The site on this Burkholderiales Rieske 2Fe-2S domain-containing protein posed a mixed chemical problem. A binder had to cover an aromatic ring, complement basic side chains and fit against small residues and polar backbone, much of it in loops. The binder was a nanobody (VHH). All structures and effects on binding were computed with a model, not measured.

Target sequence: MAEAPYQDVADLSSLPPGAQLRVTLGATALLLCHEAATGQVWALKNSCPHAFQPFDGGVVSSGTIQCPKHGACFDLASGRATNRITARPITVYAVHIEGDRILVSTQPTVPTEELTQTRSS

Starting nanobody: QVQLVESGGGLVQAGDSLRLSCAASGRTSSIFEMGWFRQAPGKERERVASIDLGGGSTDYADSVKGRFTISRDNAKRTLYLQMNTLKPEDTAVYYCAAKGLDLTIYWGQGTQVTVSS

Here is the predicted structure of the unmutated complex.
Amino acid sequence: MAEAPYQDVADLSSLPPGAQLRVTLGATALLLCHEAATGQVWALKNSCPHAFQPFDGGVVSSGTIQCPKHGACFDLASGRATNRITARPITVYAVHIEGDRILVSTQPTVPTEELTQTRSS
Amino acid sequence: QVQLVESGGGLVQAGDSLRLSCAASGRTSSIFEMGWFRQAPGKERERVASIDLGGGSTDYADSVKGRFTISRDNAKRTLYLQMNTLKPEDTAVYYCAAKGLDLTIYWGQGTQVTVSS
Repeated sequence: MAEAPYQDVADLSSLPPGAQLRVTLGATALLLCHEAATGQVWALKNSCPHAFQPFDGGVVSSGTIQCPKHGACFDLASGRATNRITARPITVYAVHIEGDRILVSTQPTVPTEELTQTRSS
Repeated sequence: QVQLVESGGGLVQAGDSLRLSCAASGRTSSIFEMGWFRQAPGKERERVASIDLGGGSTDYADSVKGRFTISRDNAKRTLYLQMNTLKPEDTAVYYCAAKGLDLTIYWGQGTQVTVSS
């Protein structure tokens, strides 16, 4: 099965542990986040669904980012909201590190329930 | 460098529909997301609906889900908000917003929507 294409967006040295970096994926603004405690690098659309605000400076902990403006929290693996400030998810992207390059999938992870016609039980 | 002009507001009765329009001009090629926000007196401005211009995915506030529809005419650089089954609680100034790749947020001047019971 074909893998989604990945785009090289940054040098890992430009994103030290604990740092965040704005990048572009096609026509979309992203934020990269290097979580210091785990070493995980995360990618998300840089627009909070609550207020249109950027996520820059939002606290990243345990795979979760908190929007710095109003405190809405989101799981960075799935995009799901994790506290009750909003029910609306964020758009997240898979990240692969190859050598010193940060690669981001061009196919976003869609946390809203997919259109499935078989969910009546 | 991006200008947004809203139109279509007005005074209507509960249960009526309205369609808001937002004309975008200027350097619009850098815009990756657009949306509608509203602000009632004494309240903070809240997002009503948004659309990602790259993939076309949409998002709605829970209070309007199922009643409002955001859409865009790419050829005319126009954003729309179809508002059905309006309620008095929808009374607000409605603002068009656009977000550029440099993360600048551009705002329109707003259009008043008033829904009488």

Numbering runs sequentially along each chain, without an antibody scheme. At the start, binder Glu33, Phe37, Ser50, Ala97, Lys99 and Ile105 surrounded target Phe52. Binder Glu33 and Asp52 formed salt bridges with target Lys45, as did binder Asp59 with target Arg88. Each trial modified the best design so far, called the reference.

## Trial 1: S30L and L101S

Binder Ser30 in CDR1 had no stable contact, while Leu101 in CDR3 rested against target Thr28 and Ala29. Set against the reference, the variant was predicted to bind less well. It could not be placed reliably on the target. Losing the leucine's packing may have mattered, but neither substitution was isolated.

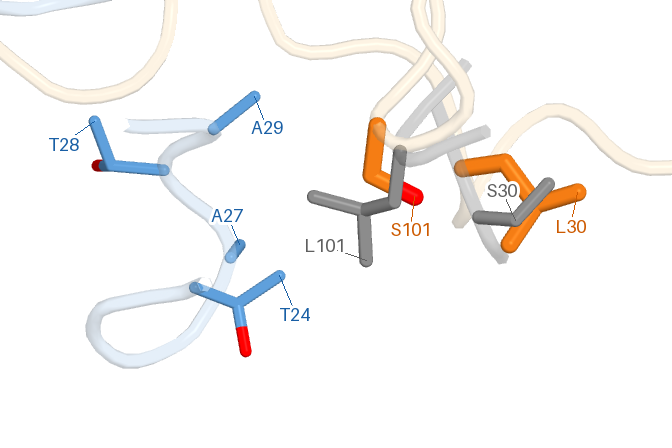
L101S and S30L, with old side chains in gray, new ones in orange, and target Thr24, Ala27, Thr28 and Ala29 in blue. Throughout, dashed lines are the polar contacts of just the one model drawn; only those that persist from model to model count as bonds in the text.

## Trial 2: F32L, D52P and A98L

Binder Phe32 in CDR1 covered target Thr28, Ala29 and Lys45, binder Asp52 in CDR2 paired with that lysine, and binder Ala98 in CDR3 grazed target Phe52. Once the substitutions were in, predicted affinity was lower. No dependable binding mode emerged. The lost ring, the lost charge or proline's backbone constraint could each have contributed.

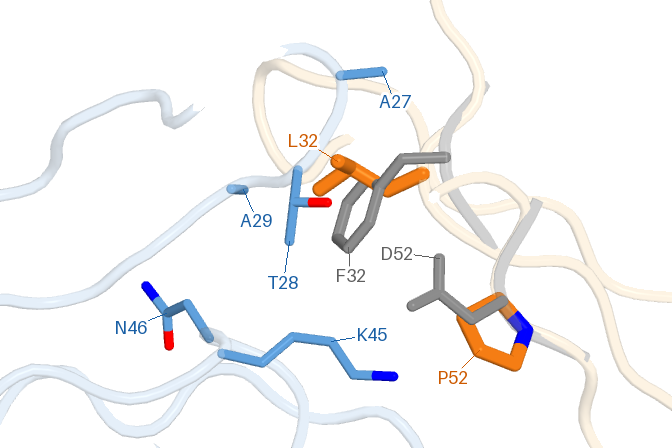
F32L and D52P, laid onto the earlier pose, with target Thr28, Ala29 and Lys45.

## Trial 3: K99Y and L101S

In CDR3, binder Lys99 hydrogen-bonded to the backbone of target Asn46 and Phe52 and lay against Ser47 and Phe52. Binder Leu101 touched target Thr28 and Ala29. The computed change in binding was a decrease, and the pose was uncertain. L101S, shared with trial 1, was a plausible cause in this background.

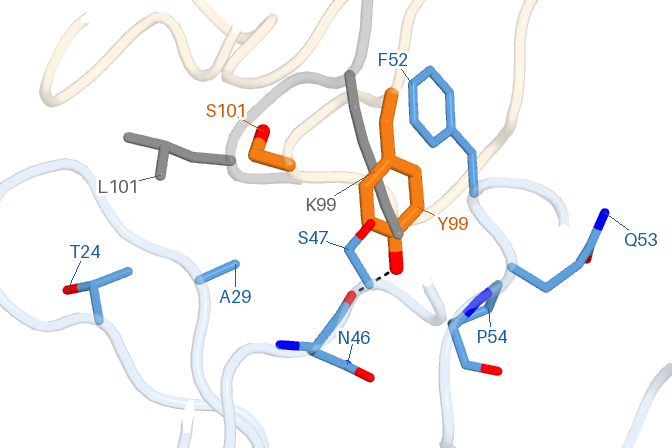
K99Y and L101S with target Ala29, Asn46, Ser47 and Phe52.

## Trial 4: S30L, G55T and K99Y

Binder Ser30 and CDR2's Gly55 had no persistent contacts, whereas Lys99 engaged target Asn46, Ser47 and Phe52. With the substitutions installed, the nanobody was predicted to be a superior binder and became the reference.

Binder Tyr99 kept the backbone bond to target Asn46 and the packing against Ser47 and Phe52, but lost the bond to Phe52. Binder Phe32 also reached target Ser47, while the new Leu30 and Thr55 made no steady contact. An aromatic neighbor may have suited target Phe52, although the gain belonged to the three substitutions together.

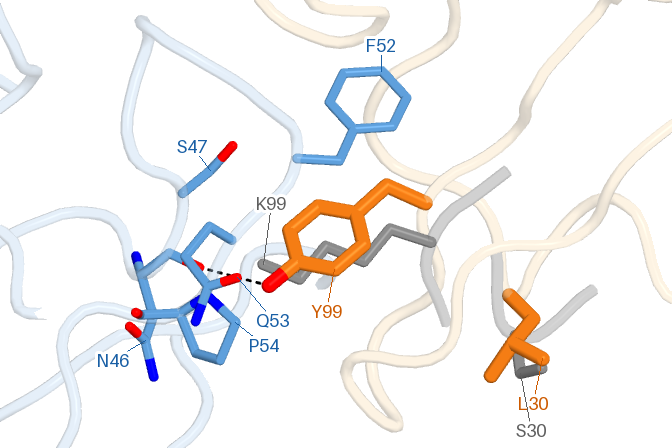
K99Y and S30L with target Asn46, Ser47 and Phe52.

## Trial 5: G54V

Binder Gly54 in CDR2 had no lasting contact with the target. Compared with the reference, the variant showed far stronger predicted binding and was carried forward. Binder Val54 now leaned on target Ala27, while binder Phe32 left target Ser47. The gain was attributable to this substitution alone, perhaps through added nonpolar contact or a less flexible loop.

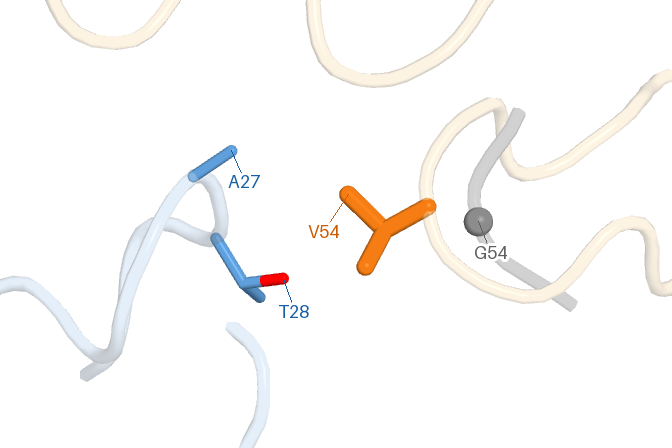
G54V with target Ala27 and Thr28.

## Trial 6: G100V and L101S

In CDR3, binder Gly100 had no stable contact, and Leu101 still lay on target Thr28 and Ala29. Once both substitutions were in, modelled affinity was higher, and the variant became the reference.

Binder Ser101 sat against target Ala27 and hydrogen-bonded to its backbone, while binder Val100 made no steady contact. Binder Phe32 gained target Ala27, binder Leu103 gained target Ala29, and binder Arg47 bonded to the backbone of target His50. Binder Phe37, Val54 and Tyr99 lost contact with target Ala51, Ala27 and Gln53, respectively. Since L101S had earlier accompanied losses, its value probably depended on context; the adjacent valine may have shaped the loop to position the serine.

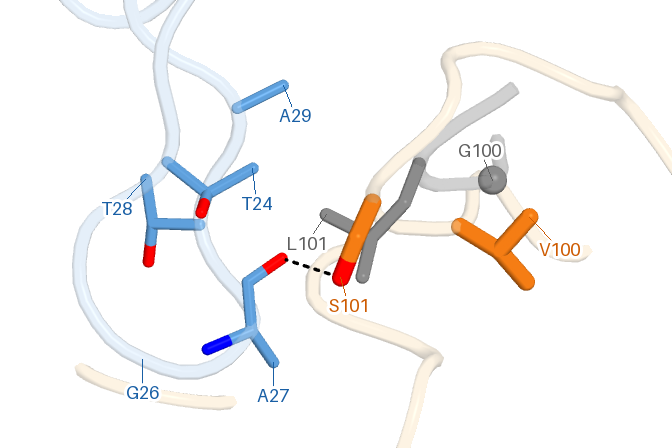
L101S and G100V with target Ala27, Thr28 and Ala29.

## Trial 7: Y99G, S101Y and L103F

Binder Tyr99 engaged target Asn46, Ser47 and Phe52, binder Ser101 bonded to target Ala27, and binder Leu103, also in CDR3, touched target Arg22, Ala29 and Asn46. The computed change in binding was a large decrease. No reliable pose was found. Removing a ring beside target Phe52 while enlarging the other positions probably spoiled the loop's fit.

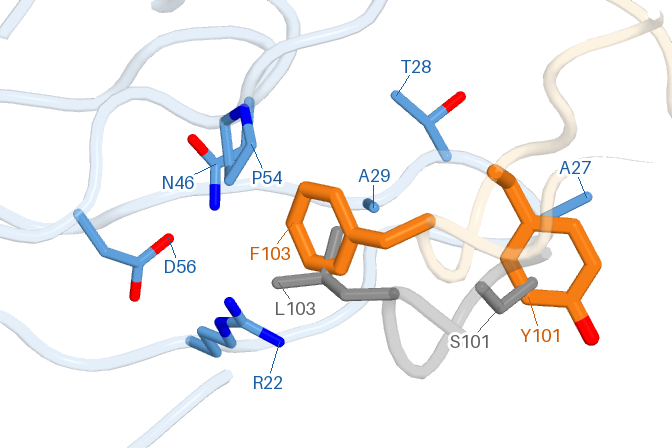
L103F and S101Y with target Arg22, Ala27, Ala29 and Asn46.

## Trial 8: S101L and L103G

Binder Ser101 held the backbone of target Ala27, and binder Leu103 lay among target Arg22, Ala29 and Asn46. With this pair installed, the nanobody was predicted to be a far inferior binder. Its placement was unresolved, but a leucine side chain cannot hydrogen-bond, and glycine would presumably have left a gap.

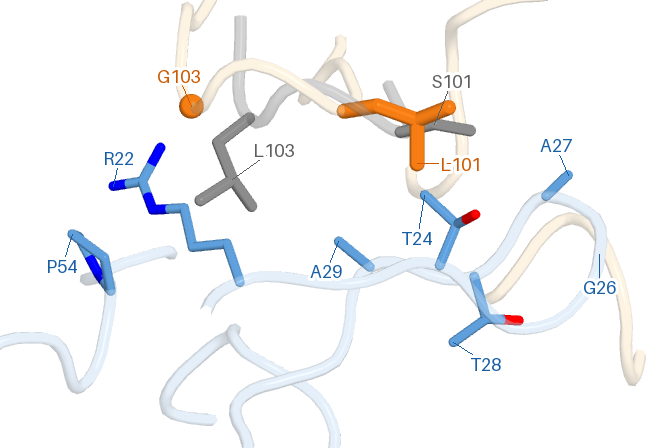
S101L and L103G with target Arg22, Ala27 and Ala29.

## Trial 9: I31V, Y99L and S101L

Binder Ile31 in CDR1 brushed target Ala27, while binder Tyr99 and Ser101 bonded to the backbone of target Asn46 and Ala27, respectively. Against the reference, the variant's predicted binding was inferior.

Binder Val31 had no steady contact, and Leu99 retained only target Phe52. Binder Leu101 spread over target Thr24, Ala27, Thr28 and Ala29, and packing elsewhere showed both gains and losses. Neither leucine kept its predecessor's hydrogen bond, suggesting that broader nonpolar contact did not make up for polar anchoring.

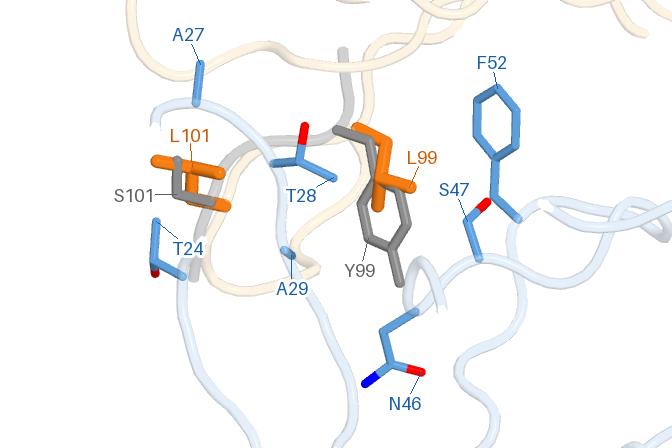
S101L and Y99L with target Thr24, Ala27, Asn46 and Phe52.

## Trial 10: Y99I, L103Q and I105L

Binder Tyr99 and Ile105 in CDR3 both touched target Phe52, the tyrosine also engaging target Asn46 and Ser47. Binder Leu103 met target Arg22, Ala29 and Asn46. Once the substitutions were in, expected affinity was much lower.

Binder Gln103 kept the leucine's partners and added hydrogen bonds to target Arg22 and Asn46. Binder Ile99 and Leu105 touched only target Phe52, and binder Arg47 lost its bond to target His50. The new polar contacts may have been too little to repay the missing tyrosine and the cost of stripping water from an amide.

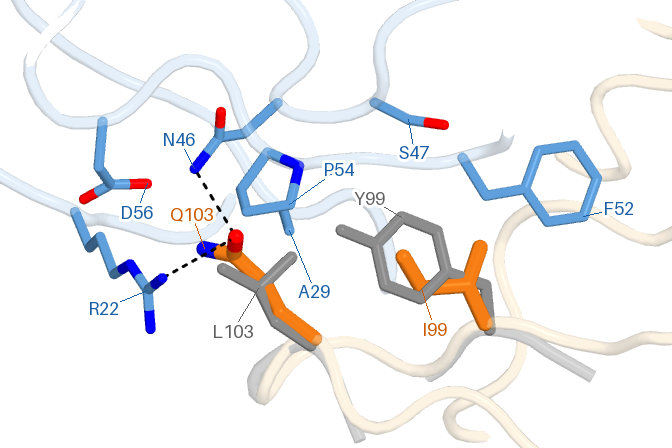
L103Q and Y99I with target Arg22, Asn46 and Phe52.

## Trial 11: Y99R and L103K

Binder Tyr99 lay against target Ser47 and Phe52, and binder Leu103 against target Arg22, Ala29 and Asn46. Computed binding fell sharply, with no trustworthy pose. Added positive charge probably suited the neighborhood of target Arg22 and Lys45 poorly, though lost packing could also explain the result.

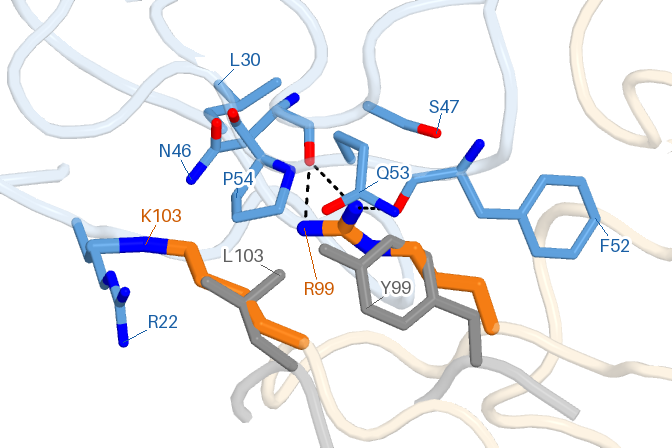
Y99R and L103K with target Arg22, Asn46 and Phe52.

## Trial 12: I31L

Binder Ile31 made only glancing contact with target Ala27. With I31L installed, the nanobody was predicted to be an inferior binder. The leucine touched the same alanine just as lightly, so the contacts did not explain the loss.

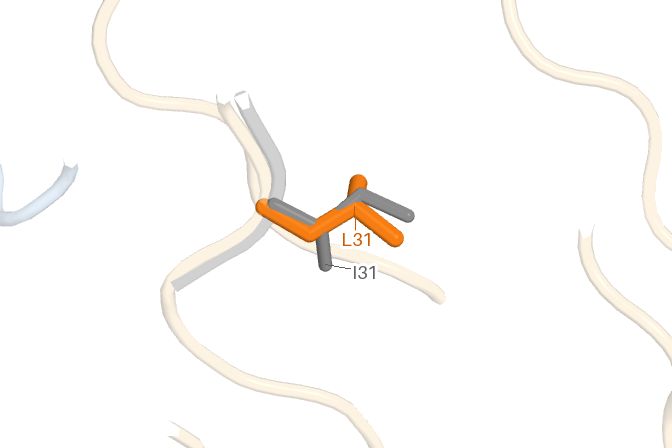
I31L, with no target residue close enough to be drawn.

## Trial 13: I31V

This substitution shortened binder Ile31, at the edge of target Ala27. Set against the reference, the variant was indistinguishable in predicted binding and was not adopted. The valine still grazed the alanine, while binder Arg47 traded its bond to target His50 for contact with Arg88. Valine shares isoleucine's branching next to the backbone, which may be why it was tolerated better than leucine. The result also pointed to Y99L and S101L as the likelier liabilities in trial 9.

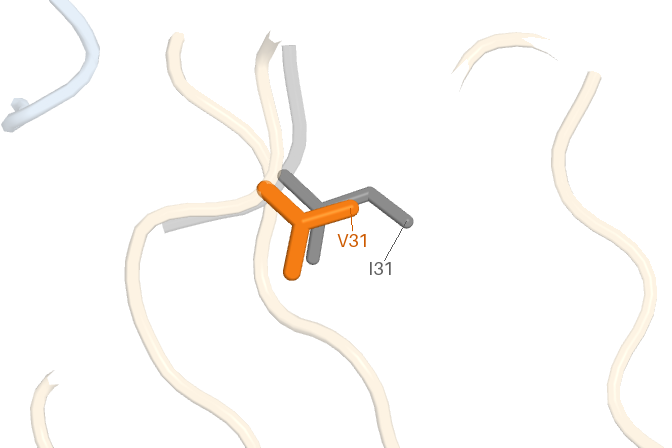
I31V, with no target residue near enough to appear.

## Trial 14: S50T and S57G

In CDR2, binder Ser50 bordered target Phe52, while binder Ser57 had no regular contact. Once both substitutions were in, predicted affinity was far lower. The complex could not be modelled with confidence. Threonine's extra methyl may have crowded the target's ring, or glycine may have loosened the loop.

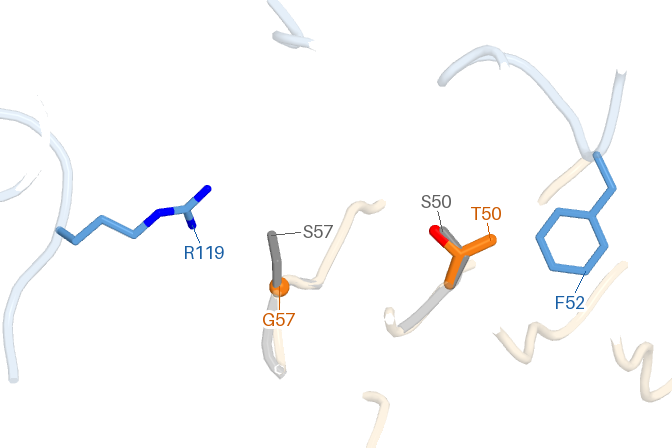
S50T and S57G, laid onto the earlier pose, with target Phe52 and Arg119.

## Trial 15: L30V

Binder Leu30 in CDR1 only skimmed target Ala27. The computed effect was a large decrease in binding, without a settled pose. So faint a contact did not account for this, and an effect on the shape of CDR1 remained a conjecture.

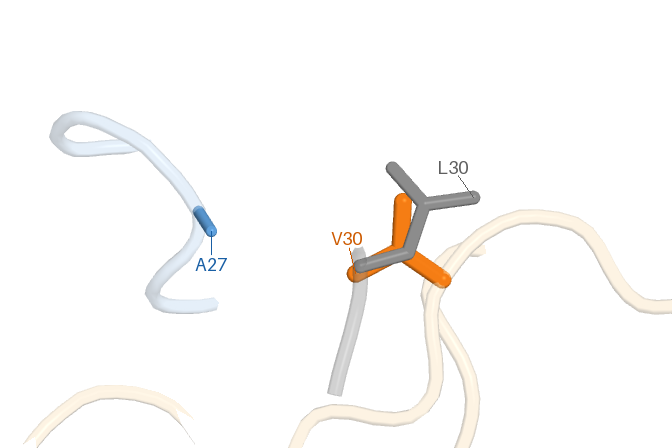
L30V with target Ala27.

## Trial 16: S29W, F32L and S101Y

Binder Ser29 in CDR1 brushed target Ala27, binder Phe32 covered target Ala27, Thr28, Ala29 and Lys45, and binder Ser101 bonded to the target's Ala27 backbone. With these substitutions installed, the nanobody was expected to be a much poorer binder. No clear binding mode was obtained. F32L and S101Y had each appeared in an earlier loss, hinting at a poor fit against this stretch, but neither was tested alone.

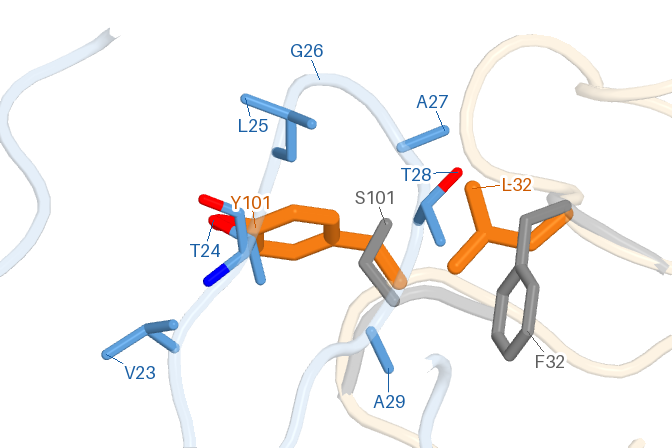
S101Y and F32L, laid onto the earlier pose, with target Ala27, Thr28 and Ala29.

## The resulting design and the target's preferences

The best design came from trial 6 and carried S30L, G54V, G55T, K99Y, G100V and L101S. It was predicted to bind far better than the start, with a confidently modelled interface.

Final nanobody: QVQLVESGGGLVQAGDSLRLSCAASGRTSLIFEMGWFRQAPGKERERVASIDLVTGSTDYADSVKGRFTISRDNAKRTLYLQMNTLKPEDTAVYYCAAYVSDLTIYWGQGTQVTVSS

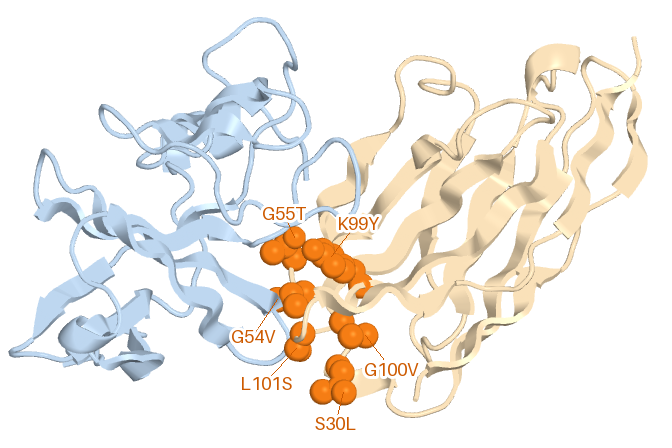
The final complex, with the target in pale blue, the binder in pale orange and side chains that differ from the start as orange spheres.

The predictions favored enclosing target Phe52 with binder Glu33, Phe37, Ser50, Ala97, Tyr99 and Ile105. Acidic binder residues met the site's positive charges: Glu33 and Asp52 paired with target Lys45, and binder Asp59 and Asp62 with target Arg88, although no trial isolated these pairs.

On the binder, the favored combination had tyrosine at 99 for packing and a backbone hydrogen bond, phenylalanine at 32 over the target's small residues, nonpolar leucine at 103, and a small hydrogen-bonding serine at 101 alongside Val100. Single substitutions supported valine over glycine at 54, leucine over valine at 30, and isoleucine or valine at 31, even though these positions ended with little direct contact.

The predictions disfavored variants that replaced binder Tyr99 or Leu103, including with positive charges, and those that put bulk back at 101, shrank Phe32 or altered Ser50 or Asp52. Those warnings came from combined substitutions, so each was less certain for an individual position.